# Fitting a minibinder to a cyclic nucleotide-binding domain protein

A tryptophan, set among valine, isoleucine and methionine side chains, marked the site on this target, a cyclic nucleotide-binding domain-containing protein from Syntrophobacteraceae. Nothing was measured: every structure and every effect on binding was predicted by a model.

Target sequence: MIHSEELRQSPFLADFTESDIAHLAQIALPTRWRPGEAIFSARSPAKYLYILKSGSILLCFPNGRSFVVREPGQLLGWSSLVSPFHYTATGLCLTESTLFQFPNSELYKLFQMDAGLGQRVMQKIAAIMQERKPYRTREIRA

Starting binder, 66 residues: DENLTDDELVDLTIYLFMSIFEKQLRIYRAENGSDDDLSEEEIEELRREIAEEQRIMERYPDYDFG

The predicted pose of the binder on its target:
């Protein structure tokens, strides 16, 4: 559990209602990671969604591409929300980093009670996927 | 499949991600006593649809971006 103001500070979450923020804050777990630690690994079971609070995370994909996430409020690890629940990338901390961790089981309880929250979370994820599209389109394909 | 551009694969991945989530939430609500009036047969059909969408999405793991 964290205080709602910690989440509200992120402009990434500006479209969420006060109720959304309060419910997310109740299930959020603050985590701290040292440089070089993997927050999650490609192909491992994905039990957690993350929101970056501070620091820099390198996302490494099995095809060899990578990029850095450093904007507070960015979502990471959304493979935790859909079958088959396996991360597609490894998230490595480049610097000391703090993230809010959300168990997917707790998120589904919230989404079951409030479909609007689930829709807003999923729409934010879709927008991030579109924003990151240039990193994928420069990749050489067979 | 063999003719899909990278842009089309990103769009497909977004669609499948959203589609799987919506079906999973619908099953979750039915199994946890919410207002959803799904029969066991309807739940099984949704599970089959999810499994097929999973197979498609697993072919393109590099297109969901994290």
């Amino acid at each position: 559990m964290i205080h709602s103001e910690e989440l509200r500070q992120s402009p990434f979450l500006a479209d969420f209602t006060e109720s959304d923020i309060a419910h997310l804050a109740q299930i959020a777990l603050p985590t701290r990671w040292r440089p070089g630690e993997a927050i999650f690994s490609a192909r491992s079971p994905a039990k957690y969604l993350y929101i970056l609070k501070s620091g820099s995370i390198l996302l490494c994909f099995p095809n060899g591409r990578s990029f850095v996430v450093r904007e507070p409020g960015q979502l990471l690890g959304w493979s935790s929300l859909v079958s088959p629940f396996h991360y597609t990338a490894t998230g490595l901390c480049l610097t000391e980093s703090t993230l809010f961790q959300f168990p997917n089981s707790e998120l589904y309880k919230l989404f079951q009670m409030d479909a609007g929250l689930g829709q807003r979370v999923m729409q934010k994820i879709a927008a991030i996927m579109q924003e990151r599209k240039p990193y994928r389109t420069r990749e050489i394909r067979a | 499949d063999e003719n899909l551009t990278d842009d089309e694969l990103v769009d497909l991945t977004i669609y499948l991600f959203m589609s799987i989530f919506e079906k999973q939430l619908r099953i979750y609500r039915a199994e946890n006593g919410s207002d959803d009036d799904l029969s066991e047969e309807e739940i099984e059909e949704l599970r089959r649809e999810i499994a097929e969408e999973q197979r498609i999405m697993e072919r393109y793991p590099d297109y969901d971006f994290g």

The binder's first helix lay along the site, its second helix touched target S83, and its C-terminal loop reached target G77, T88 and R136. Each variant was made from the best design so far, called the template.

## The middle of helix 1 and the terminal loop

Put simply, I20V/F21D was predicted to make the binder stick far less tightly. Binder I20 had rested on target V82, and binder F21 against target Y108, F111, G118 and M122. The variant could not be placed reliably. Burying aspartate's charge among such nonpolar neighbours was a likely cost, though the two changes were not separated.

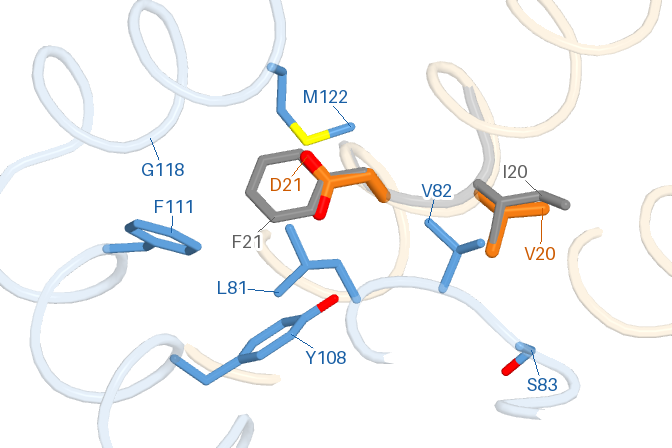
F21D and I20V laid onto the template's pose near target V82, Y108 and F111, with old side chains gray, new ones orange and target residues blue. Dashes in these pictures mark polar contacts in a single prediction; the text goes by what most predictions agree on, which may be fewer bonds.

Next came F17Q/I20A/Y63L, and predicted affinity worsened greatly. Binder F17 had nestled against target W78, V82, M122, I125 and M129, a hydrophobic patch that the polar glutamine only grazed. Binder A20 made no lasting contact, and binder L63 lacked the tyrosine's hydrogen bond to target R141. Any of these losses could have contributed.

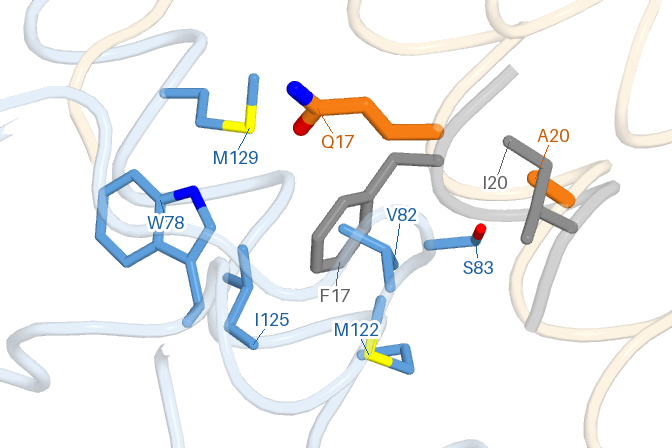
F17Q and I20A beside target W78, V82 and M129.

As a variant of the template, D62E/F65L was modelled as a roughly equal binder, and it was not kept. Binder L65 retained the backbone hydrogen bond to target R132 and exchanged contact with target K133 for F67 and M129. Binder E62 lay against target F61 and N63 but lost the backbone bond to target R136. Leucine apparently supplied enough nonpolar surface to replace the ring here.

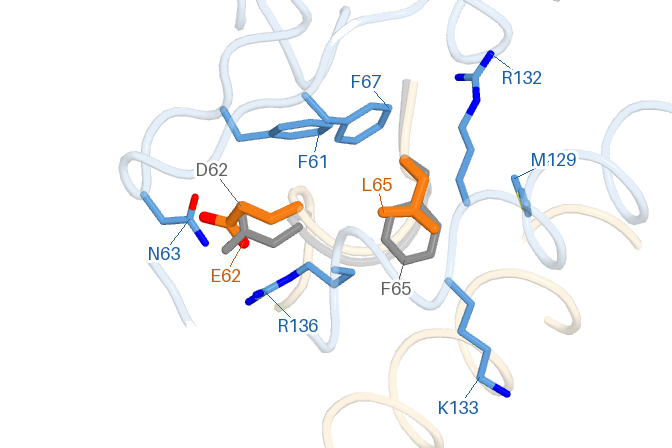
F65L and D62E among target F61, N63, F67, R132 and R136.

If the binder took on F17S/P61Y, its engagement was expected to be severely impaired. Binder S17 only brushed target W78 and V82, while binder Y61 settled against target T88. The small, polar serine probably left the hydrophobic patch uncovered, a loss that the new loop contact did not offset.

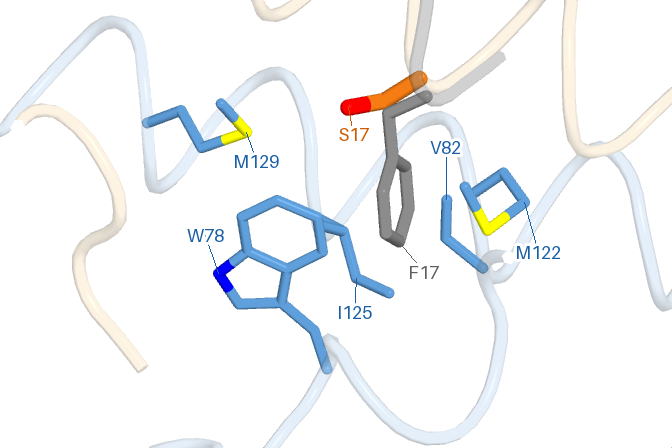
F17S facing target W78, V82, M122, I125 and M129.

Consider F21M/E58T/P61A, which worsened predicted binding. Binder M21 still reached target F111 and M122 and added L81, but no longer met target Y108 or G118. The other changes removed faint contacts with target P84 and T88. A flexible methionine may have filled the space less well than a flat ring, although it was not tried alone.

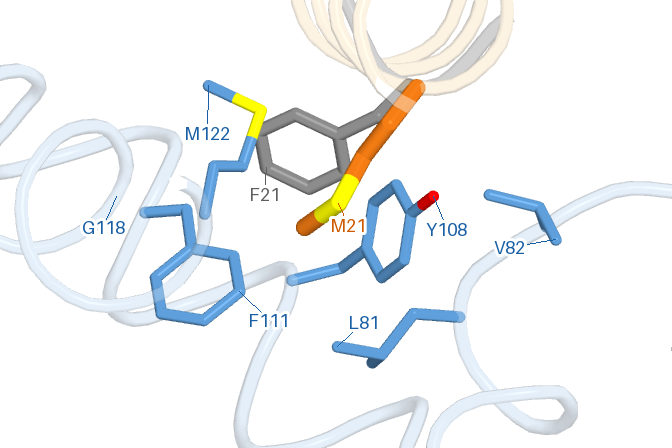
F21M near target L81, Y108, F111 and M122.

## The ends of helix 1 and the contact from helix 2

In short, D6H/V10F/I14L loosened the binder's computed grip. Binder H6 lay on target I140, giving up the aspartate's salt bridge to target R141. Binder F10 gained target M129, and binder L14 kept the isoleucine's partners. Meanwhile binder F17 lost target M122 and M129, suggesting that the new shapes disturbed the fit farther along the helix.

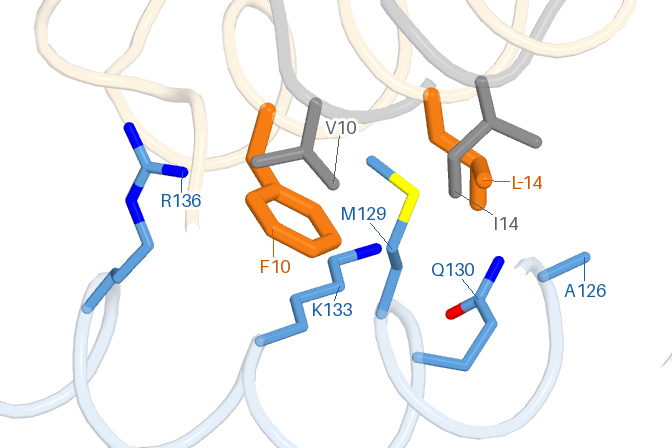
I14L and V10F against target A126, M129, Q130 and K133.

With Y28L/F65L, predicted affinity was about maintained, and the starting design remained the template. Binder L28 kept target Q112 and traded Y108 for F111. Binder L65 touched target W78 and M129 while keeping its backbone bond to target R132. Both leucines seemed to replace aromatic packing adequately, even though binder D11 lost its hydrogen bond to target Q130.

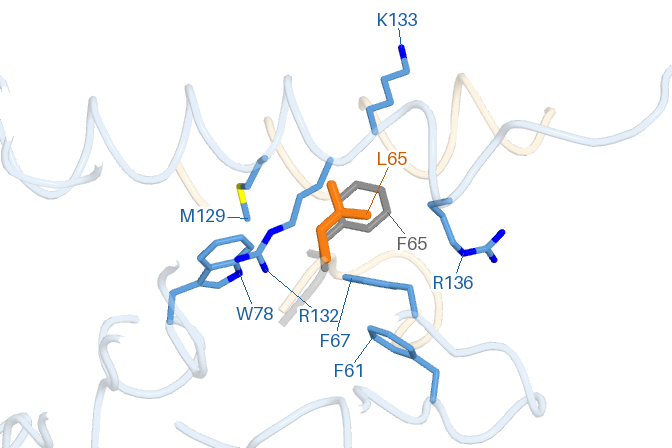
F65L beside target W78, M129, R132 and R136.

As a variant of the template, R29I/Q54L was predicted to be a stronger binder, and it became the new template. Binder L54 gave up a hydrogen bond to target S83 but lay against both S83 and P84. Binder I29 still touched target Q112, without the arginine's bond to its backbone. Elsewhere, binder D6 gained a salt bridge to target R136, while binder D11 lost one to target K133. Leucine against proline's nonpolar ring was a plausible benefit, but neither change was isolated.

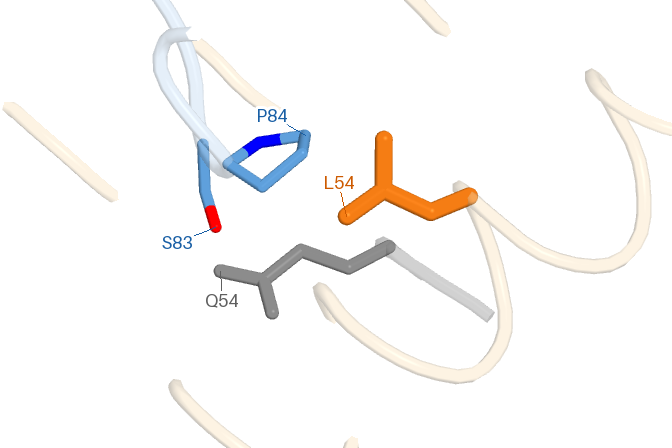
Q54L next to target S83 and P84.

## Around target S83 and along the terminal loop

If this template took on Q24N/I29R/D62E, its engagement was expected to be enhanced. Binder Q24 had leaned on target F85 and Y108 in the template. The shorter asparagine kept Y108 and hydrogen-bonded to both the side chain and the backbone of target S83. Binder R29 restored the bond to the backbone of target Q112, while binder E62 kept target R136 but left N63 and R65. Better-placed hydrogen bonds may have explained the gain. All three changes were carried forward, along with binder L54.

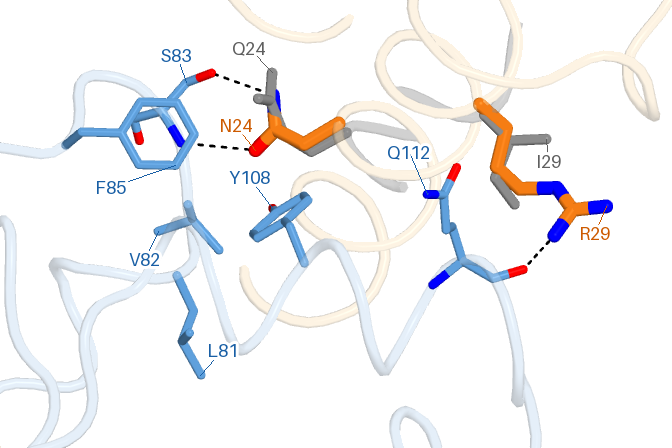
Q24N and I29R with target S83, F85, Y108 and Q112.

Consider F21I/N24S/D64N, which sharply worsened predicted binding. No dependable arrangement of the complex emerged, so the new contacts were unknown. The changes removed the ring against target Y108, F111 and M122, shortened the side chain bonded to target S83, and neutralized the aspartate bonded to target T88. Isoleucine, though hydrophobic, branches close to the backbone and may have lacked phenylalanine's reach.

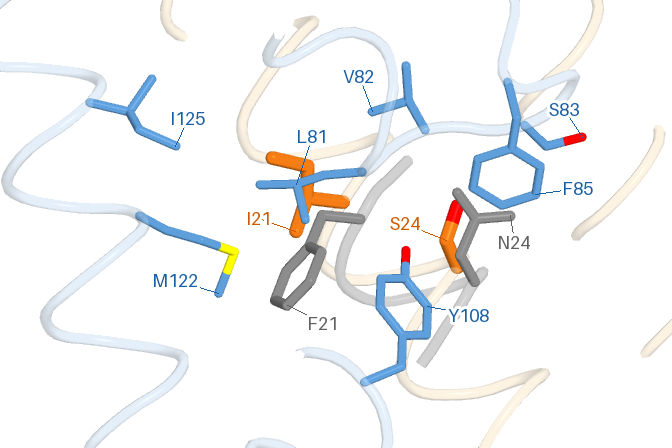
F21I and N24S near target V82, S83, Y108 and M122.

Put simply, I14V/N24Q/F65L made the modelled binder stick far less tightly. Binder V14 no longer reached target Q130, and binder Q24 bonded to the backbone of target S83 but not its side chain. Binder L65 moved from target W78, M129 and K133 toward F61 and F67. Since F65L had been tolerated twice, the helix changes were the likelier causes, although leucine might have suited this newer template less well.

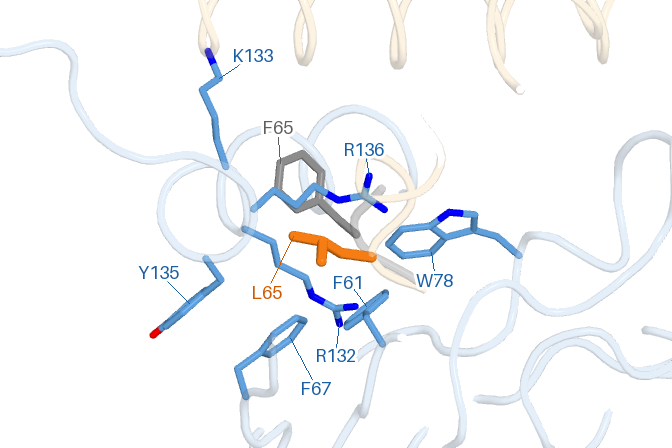
F65L among target F61, F67, W78, R132 and R136.

Next came R29I/P61S/D64S, and computed affinity worsened. Binder I29 could not bond to the backbone of target Q112. Binder S61 and S64 both lost backbone bonds to target R65, and the latter only skimmed target F61 and T88. R29I had earlier been part of an improvement, so a loosened terminal loop was a reasonable explanation, though not a proven one.

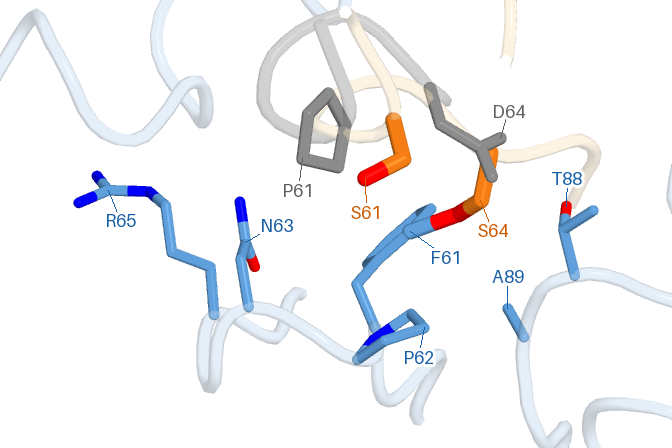
D64S and P61S beside target F61, R65 and T88.

## Along the helix 1 face and beside target R132

As a variant of the template, V10N/Y28R was predicted to be a far weaker binder. Binder N10 stayed against target K133 and formed a hydrogen bond to target Q130, while binder R28 kept target Y108 but lost Q112. These modest shifts did not explain so large a drop. Asparagine's low preference for helices, or the new positive charge, may have played a part.

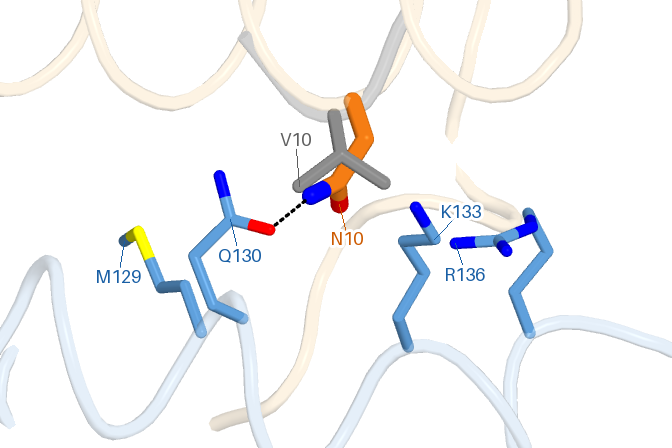
V10N near target M129, Q130, K133 and R136.

If the binder took on L25Q/I50N/F65Q, its engagement was expected to be impaired. Binder Q25 hydrogen-bonded to target Q112, and binder N50 remained at the fringe of target S83. Binder Q65 added a bond to the backbone of target R132 but lost the ring's packing against target W78, M129, K133 and R136. The new hydrogen bonds apparently did not repay the loss of nonpolar surface.

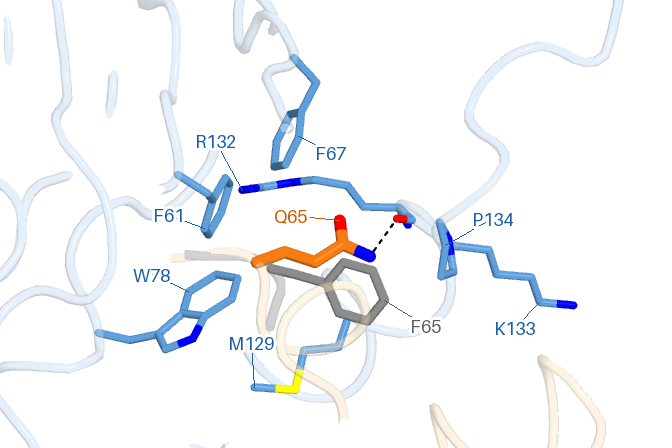
F65Q among target F67, W78, M129 and R132.

Consider F21K/E22P/N32P, which greatly worsened predicted binding. The variant had no trustworthy placement on the target. Binder E22 and N32 had made little or no contact, but proline lacks the backbone hydrogen that a helix uses to hold its turns together. Lysine also brought a charge to the position facing target Y108, F111 and M122. Either effect could have unseated the helix.

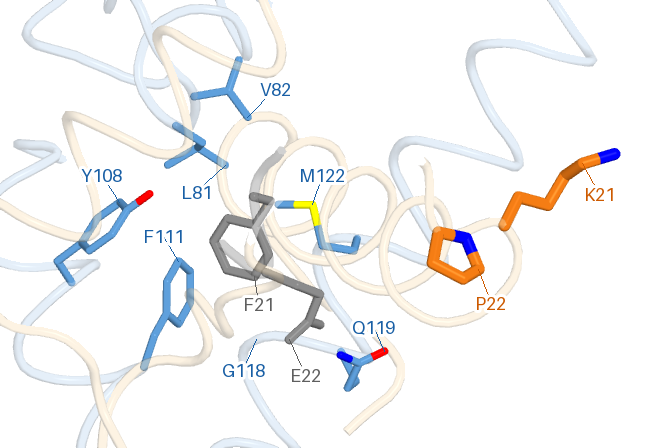
F21K and E22P laid onto the template's pose near target Y108, F111 and M122.

In short, F17R/Y28H/E62Q was predicted to make the binder hold on far less tightly. Binder R17 kept only target W78 from the phenylalanine's patch. Binder H28 retained the tyrosine's partners, and binder Q62 exchanged contact with target R136 for a backbone bond to target R65. Like glutamine and serine before it, arginine was probably a poor match for the nonpolar surface.

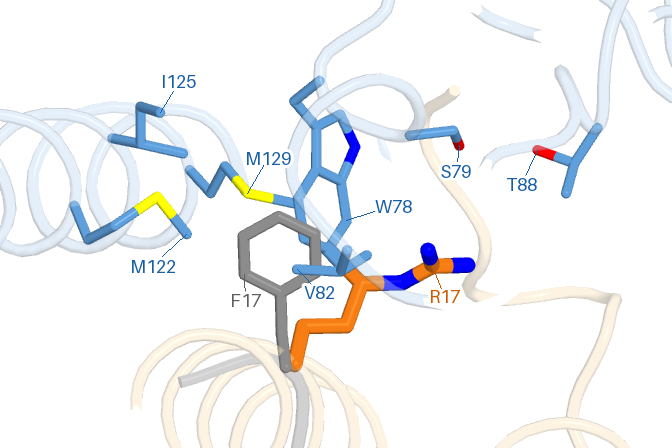
F17R facing target W78, V82, M122, I125 and M129.

## The whole interface

The best design was the template produced by Q24N/I29R/D62E. It differed from the start by Q24N/Q54L/D62E, since binder position 29 had returned to arginine. It was predicted to bind far better than the starting design, and its interface was modelled with confidence.

Final binder: DENLTDDELVDLTIYLFMSIFEKNLRIYRAENGSDDDLSEEEIEELRREIAEELRIMERYPEYDFG

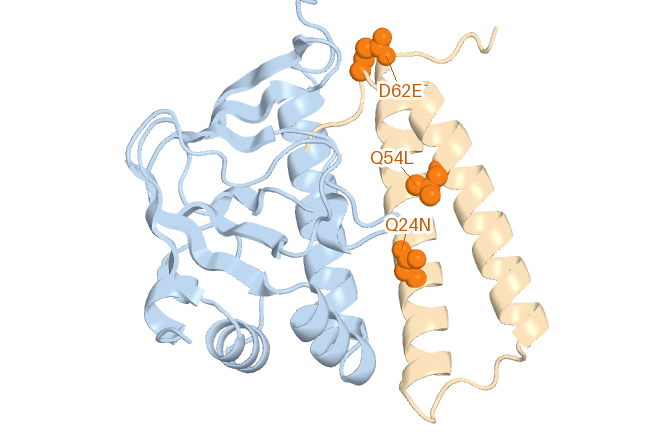
The final complex, with the target pale blue, the binder pale orange and the side chains changed by Q24N/Q54L/D62E as orange spheres.

The predictions favored a helix with two phenylalanines at its centre: binder F17 against target W78, V82, M122, I125 and M129, and binder F21 against target Y108, F111 and M122. Every variant that replaced either fared worse, though always alongside other changes. Binder V10, I14 and L25 extended this nonpolar face. Binder positions 28 and 65 suited large hydrophobic side chains, with leucine tolerated in the starting design.

Around that core, the favored combination placed binder N24 at target S83, binder L54 at target P84 and binder R29 at the backbone of target Q112. It also kept binder D6 paired with a target arginine, and binder P61 and D64 holding the terminal loop against target R65. The predictions argued against small, polar or charged replacements on the nonpolar face, prolines within helix 1, and trading broad hydrophobic packing for an extra hydrogen bond.